# Sequence changes in a minibinder against pyridoxamine 5'-phosphate oxidase

The target is pyridoxamine 5'-phosphate oxidase from Dermatophilaceae, possibly a single domain of it.

Target sequence: MSDSSVCLTDAQCWDLLASVEFGRLGYSRQGRVEVVPVNYVAQRLGVDEGRLLFRTAAGGKLMGACAGDVVFEVDEVGEERAWSVMVRGRARELGEREAREVEDLPLRPWFAGEKAHVVVIVPQEVSGRSFVLQRPWRRMKPAQVVPPRNPWG

Starting binder sequence: MSKEELLKLLKKRRDRLIKFAPKKNDKVVEELYKLFKKKLEGEIDEESLKELKKALEKIKKKYGDEFTGVFLVFDSMYDKIKKNYEEEKKKKQ

Structure prediction before any mutation:
Amino acid sequence: MSDSSVCLTDAQCWDLLASVEFGRLGYSRQGRVEVVPVNYVAQRLGVDEGRLLFRTAAGGKLMGACAGDVVFEVDEVGEERAWSVMVRGRARELGEREAREVEDLPLRPWFAGEKAHVVVIVPQEVSGRSFVLQRPWRRMKPAQVVPPRNPWG
Amino acid sequence: MSKEELLKLLKKRRDRLIKFAPKKNDKVVEELYKLFKKKLEGEIDEESLKELKKALEKIKKKYGDEFTGVFLVFDSMYDKIKKNYEEEKKKKQ
């Protein structure tokens, strides 16, 4: 059809989430929507399952996401293609035992000799799309300045 | 972005896919990694970019749509390499 984007399967989304380490966390605090950058690890739990993990300092602003609905988004925009993955779910702090089970993951440490809190995003929905970035002006000849002549039209 | 920075990014993304994505992906990830690494270690010009794109598309056909997530990662790497070349070409004009 004429759709320039394609929905990704959950497995494909988790492959993309695995490939990068930086995204954007959205959450609500006192009625305000906050969006903050986050270094994270995607922990795979199955072919089309996973969770997201990150560290935050005690009393850090990211602790405000805990026990609430969150959204996490990762994307890349290239010359010819882009993709975006969104994870909706709930954030919570890991307990002591759980934190020990993931301590060997490459989560960014917090300094000052304190053990940083580990936050998990438990997914409720994962969705993603890939986009074909169309550049119809590249197919135009100099005499064709009014309408672009692309096959999508 | 320098060639060294592109090689570092390529290795980082390969390493993350091997560690955090399913093992069934490992063959296609390694094949794509070796392809991109070899091209980045050589001279980047219009012909080598065309060759890289062709080889990438052949690997996509060889492995099929099951691995689209992996292909998107390497499509992104291709675009970064091409953009870097075009920017460096403009600086020399």

All structures and binding outcomes here are computed predictions, not measurements.

Round 1. The starting design is the first parent, and the change is V to I at position 73, in binder helix 4. The valine rests against S19 of the target. Predicted binding stays about the same. The isoleucine reaches target L16 as well as S19, so there seems to be room for another methylene group but little to gain from it. The parent keeps V73.

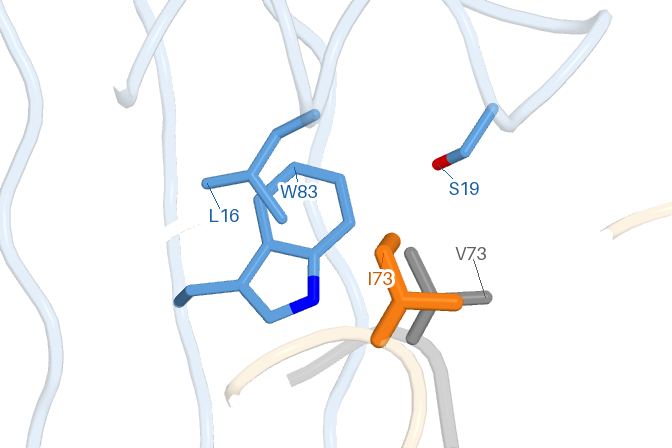
V to I at position 73 near target L16, S19 and W83, with the old side chain in gray, the new one in orange and target residues in blue. Each close-up shows one of several predicted models, with close polar atoms joined by dashes; the text goes by what most predictions agree on, which may be fewer bonds.

Round 2. Farther along helix 4, E changes to D at position 86. The glutamate lies near another negative charge, the target's E79. The modelled interface neither improves nor deteriorates. The shorter aspartate has no lasting contact with the target, which suggests that the repulsion costs little, as is common for exposed charges screened by water. The change is dropped.

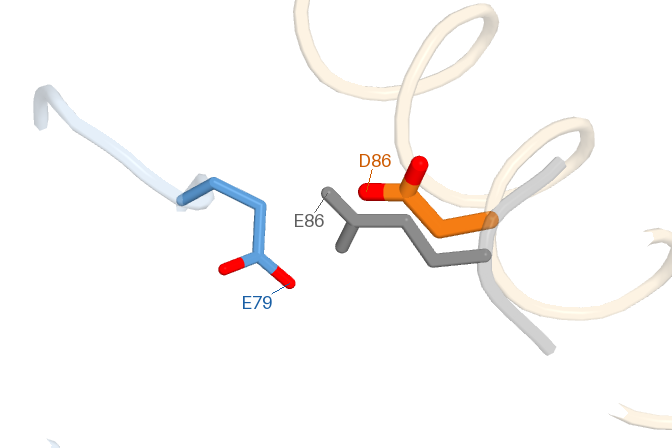
E to D at position 86, shown with target E79.

Round 3. In binder helix 1, L changes to F at position 17, where the leucine lies against target S19. The variant is expected to bind about as well as the parent. The ring keeps the S19 contact and extends to target D15. Both are polar and probably offer an aromatic ring little greasy surface to bury. L17 stays.

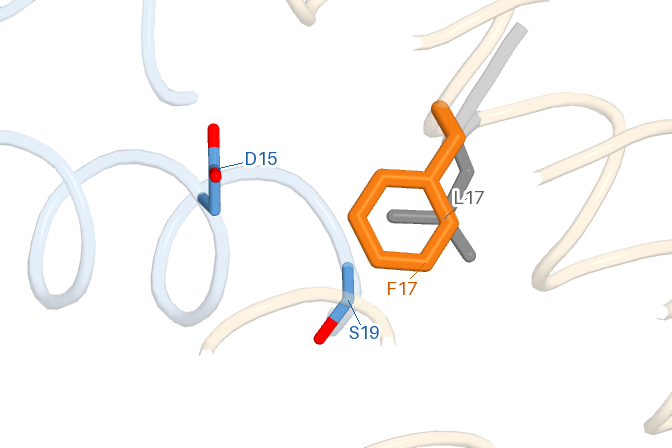
L to F at position 17, beside target D15 and S19.

Round 4. The change is R to Q at position 16, also in helix 1. The arginine lies along target S19, V20 and E21, hydrogen bonds to the backbone of A18 and V20, and forms a salt bridge with E21. The predicted stability of the complex is essentially unchanged. Glutamine retains only the S19 contact, so the contacts do not readily explain this result. Polar bonds may earn little once the cost of displacing water is paid. The parent retains R16.

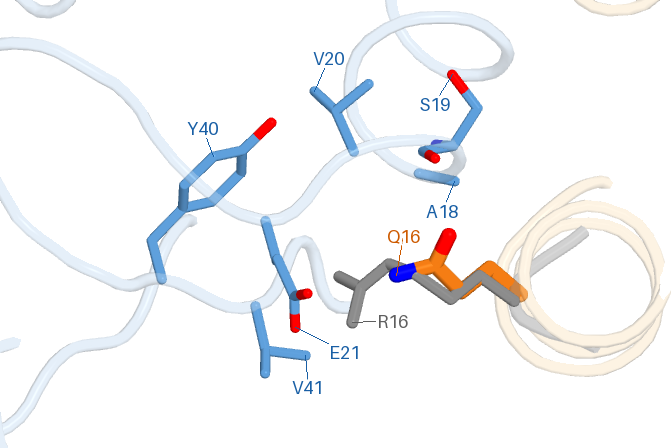
R to Q at position 16, with target A18, S19, V20, E21, Y40 and V41.

Round 5. In helix 4, L changes to F at position 72. The leucine sits among target L8, L16, W83 and S130, a largely hydrophobic patch. The variant is predicted to bind more weakly. It cannot be placed on the target with confidence, so its contacts are unknown. One possibility is that a broad, rigid ring does not fit a space that suits leucine. L72 is kept.

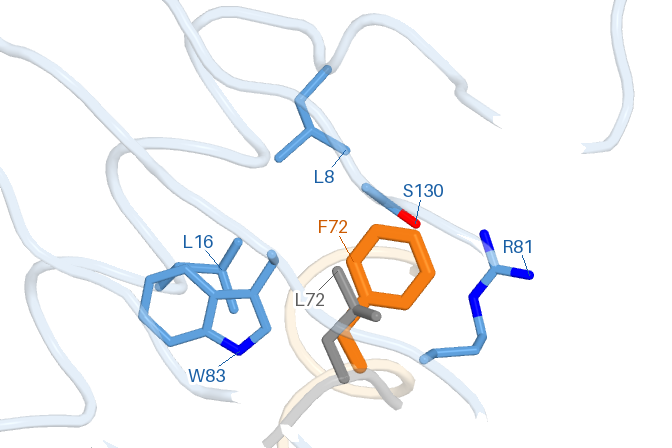
L to F at position 72, among target L8, L16, R81, W83 and S130.

Round 6. One helical turn on, S changes to M at position 76 of the binder. The serine donates a hydrogen bond to the target's E76. This change is predicted to stabilize the complex. Methionine gives up that bond and lies against target E76 and R81. Nearby, binder D79 gains a salt bridge to R81, although binder K53 comes close to that same positive charge and binder L72 leaves target L8. Long charged side chains have nonpolar stems, and a flexible methionine probably covers them better than a small serine can. The M76 design becomes the parent.

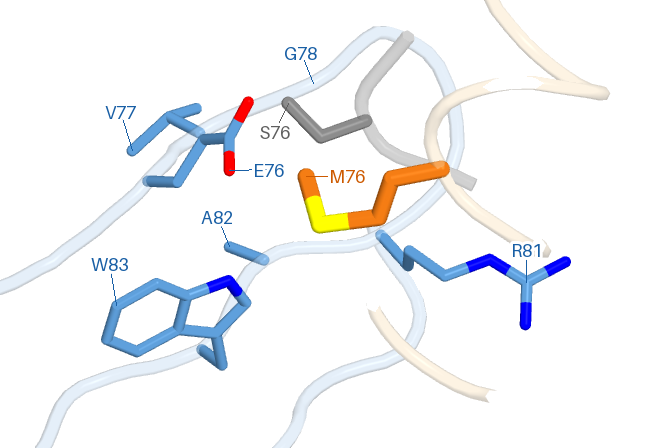
S to M at position 76, with target E76, V77, G78, R81, A82 and W83.

Round 7. Next door, D changes to E at position 75. The aspartate touches target R81 and forms a salt bridge with it. No appreciable shift in binding is predicted. Glutamate makes the same contacts, while binder M76 picks up target V77 and binder K82 pairs with target E80. The flexible arginine can apparently meet an acid of either length. D75 remains.

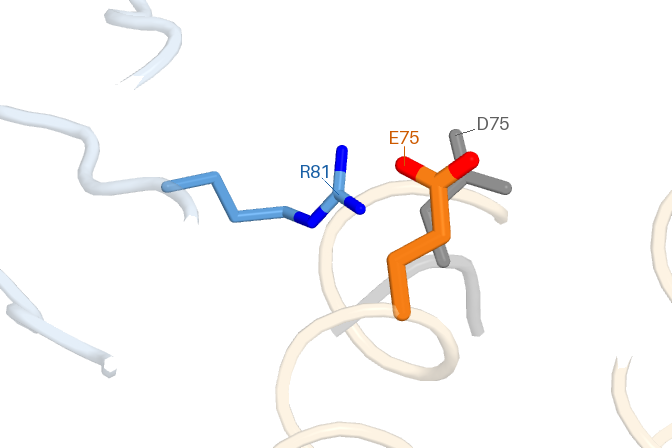
D to E at position 75, facing target R81.

Round 8. Two changes come together in helix 4: V to I at position 70 and V to A at position 73. In the parent, V70 only grazes target D15, and V73 lightly brushes target L16 and S19. The modelled interface improves greatly. I70 now sits firmly against D15, while A73 remains in slight contact with L16 and S19. Elsewhere, binder T68 hydrogen bonds to target Q12, binder M76 reaches target V77, and binder L17 replaces F20 against target A18. A longer side chain at 70 and a smaller one at 73 may let the binder settle better on the target helix, but neither change can be credited alone. Both pass into the new parent.

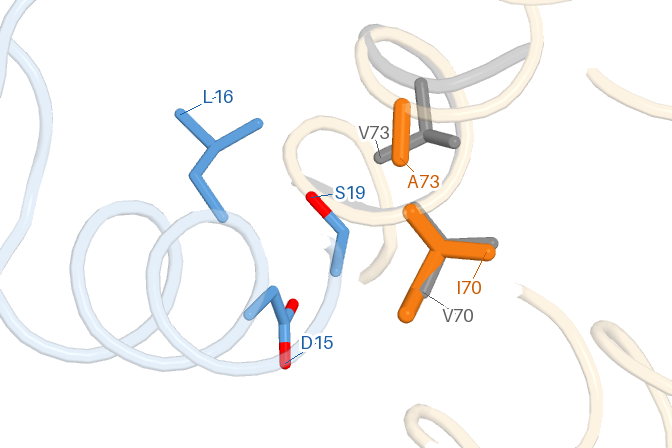
V to I at position 70 and V to A at position 73, against target D15, L16 and S19.

Round 9. Back in helix 1, K changes to Y at position 12. The lysine forms a salt bridge with target E21. The variant is expected to be a much weaker binder. Tyrosine touches E21 and hydrogen bonds to it, but carries no charge. Binder R16 also loses its contact with target V20, and binder T68 its bond to target Q12. The lost charge pairing may be responsible, though removing the other bridge to E21 in round 4 made little difference, so the ring's bulk may matter too. K12 stays.

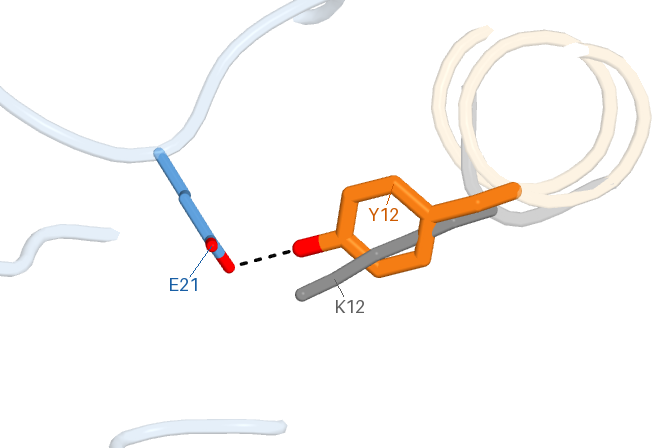
K to Y at position 12, next to target E21.

Round 10. The change is F to Y at position 20, in helix 1. The phenylalanine nestles against target V41, L105 and P106. Predicted affinity is about level with the parent's. Tyrosine keeps these contacts, and its backbone forms a hydrogen bond with the backbone of target R44. The ring common to both residues probably does the work on this nonpolar patch, with the hydroxyl merely tolerated. The parent keeps F20.

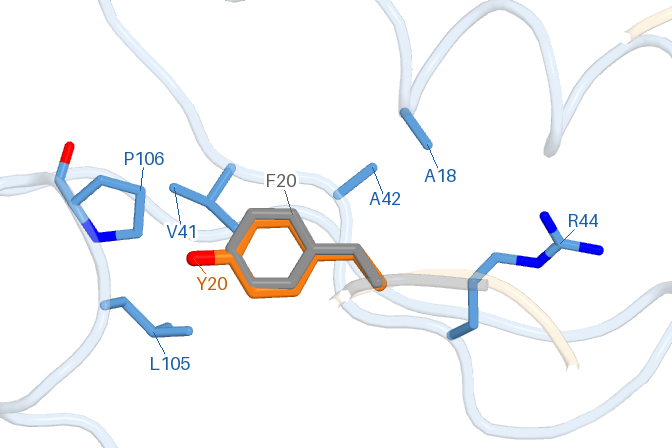
F to Y at position 20, with target A18, V41, A42, R44, L105 and P106.

Round 11. This round combines E to K at position 51, in binder helix 3, with A to V at position 73. E51 has no persistent target contact, and A73 just brushes target L16 and S19. The pair is predicted to destabilize the complex. K51 also stays clear of the target, and V73 touches the same residues just as lightly. Binder L17 cedes target A18 to F20, and binder K24 loses target V47. Restoring valine may undo the fit reached in round 8, but the charge reversal could also act at a distance or on the binder's fold. Neither change is kept.

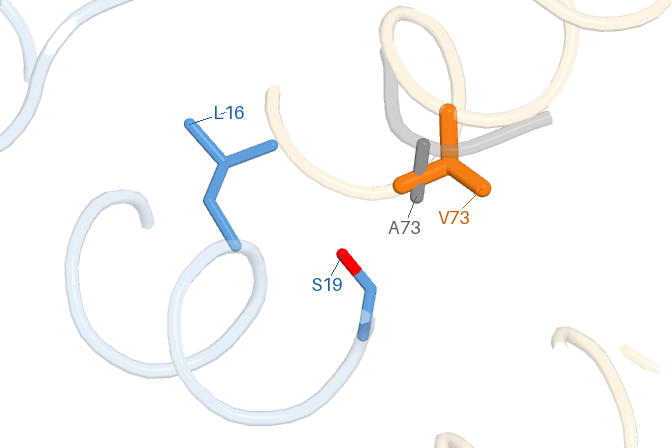
A to V at position 73, near target L16 and S19.

Round 12. At binder position 70, I changes to M. The isoleucine lies against target D15. The modelled interface deteriorates. Methionine still touches D15, while binder T68 loses its bond to target Q12 and binder K12 comes near the like-charged target R108. The contact at 70 does not itself explain the decline, though a compact, branched side chain may hold its position better than a flexible one. I70 is retained.

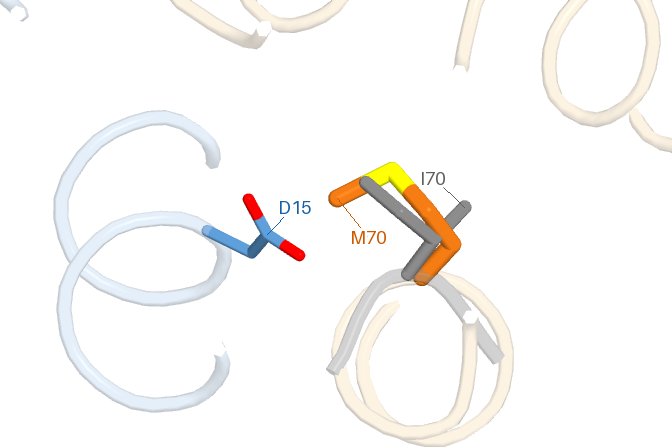
I to M at position 70, beside target D15.

Round 13. In helix 1, L changes to V at position 17. In this parent, the leucine covers target A18 and S19. The variant is predicted to bind more weakly. Valine reaches only S19, leaving A18 to binder F20, and the contacts of binder K24 with target V47 and binder T68 with target Q12 disappear. Since phenylalanine was tolerated in round 3, the site seems to need reach. Valine's lower preference for helices may add to the cost. L17 stays.

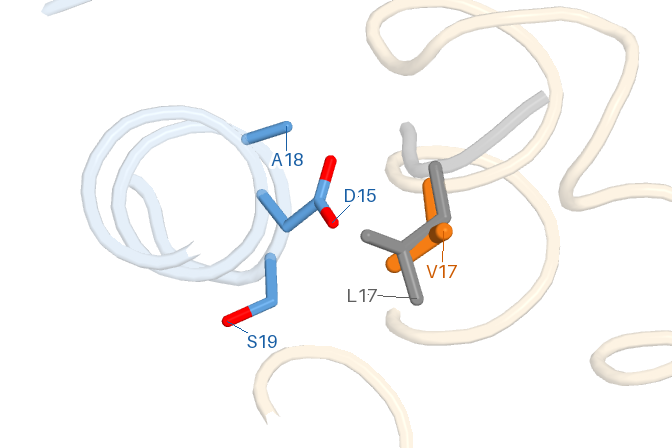
L to V at position 17, with target D15, A18 and S19.

Round 14. The changes are A to E at position 21, at the end of helix 1, and D to N at position 79, in helix 4. A21 grazes target R44, while D79 forms a salt bridge with target R81 and sits near the like-charged target E80. The variant is expected to be neither a stronger nor a weaker binder. The new glutamate touches target G46. The asparagine lies against target G78 and E79 and hydrogen bonds to the E79 backbone. Neutralizing position 79 removes both an attraction and a repulsion, which may cancel, though the two changes could also offset each other. The parent is unchanged.

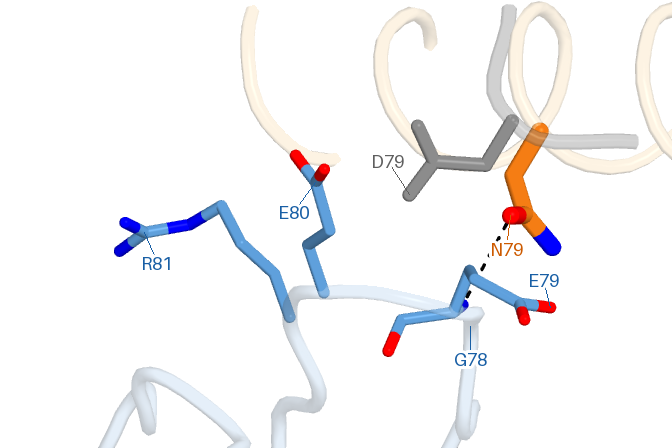
D to N at position 79, with target G78, E79, E80 and R81.

Round 15. In the loop after binder helix 1, P changes to G at position 22. The proline leans on target R44 and V47. The variant is predicted to bind more tightly. Glycine makes no stable target contact, but the backbone of binder A21 now hydrogen bonds to target R44, and binder F20 adds target A18. Replacing the rigid proline probably lets the loop adopt a shape that presents its backbone to the target. Binder T68 loses its bond to target Q12 here too, so that loss is an unlikely sole cause of the earlier setbacks. G22 is carried forward.

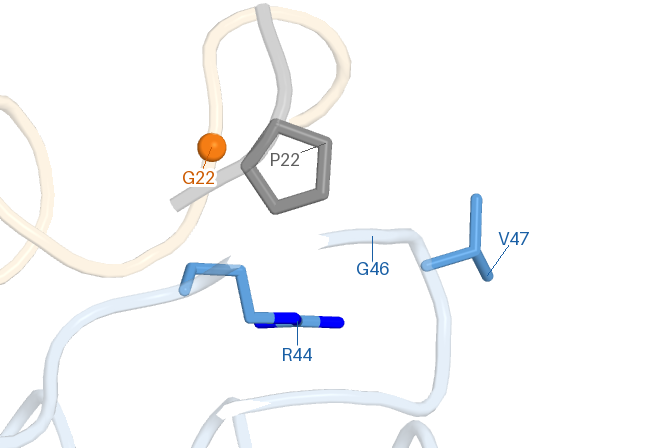
P to G at position 22, near target R44, G46 and V47.

The best design is the one from round 15, which carries G22, I70, A73 and M76. It is expected to be a much stronger binder than the starting design, and its interface is modelled with confidence.

Final binder sequence: MSKEELLKLLKKRRDRLIKFAGKKNDKVVEELYKLFKKKLEGEIDEESLKELKKALEKIKKKYGDEFTGIFLAFDMMYDKIKKNYEEEKKKKQ

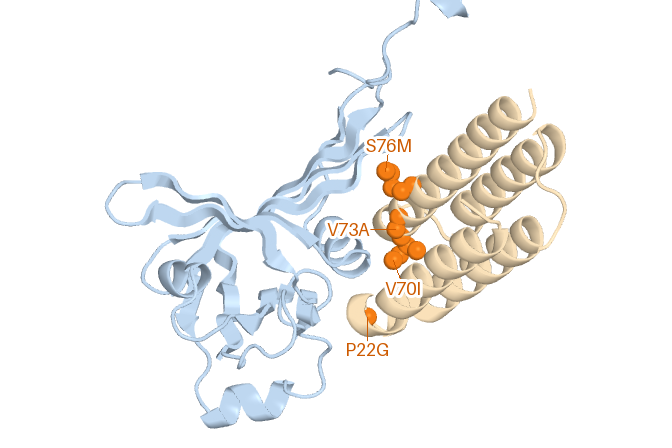
The final complex, with the target in pale blue, the binder in pale orange and the side chains that differ from the start as orange spheres.

For this target, the predictions favor well-fitted nonpolar side chains on binder helix 4. These are leucine at 72 against target L16 and W83, methionine at 76 across target E76, V77, R81 and W83, and isoleucine at 70 against target D15, paired with alanine at 73. On helix 1, they favor lysine at 12 opposite target E21 and a side chain with leucine's reach at 17. Either F or Y at 20 serves against target V41 and P106, and glycine is preferred to proline at 22. Either acid at 75 can pair with target R81, while the changes tried at 16 and 86 matter little. The predictions argue against tyrosine at 12, valine at 17, methionine at 70, phenylalanine at 72, and lysine at 51 combined with valine at 73.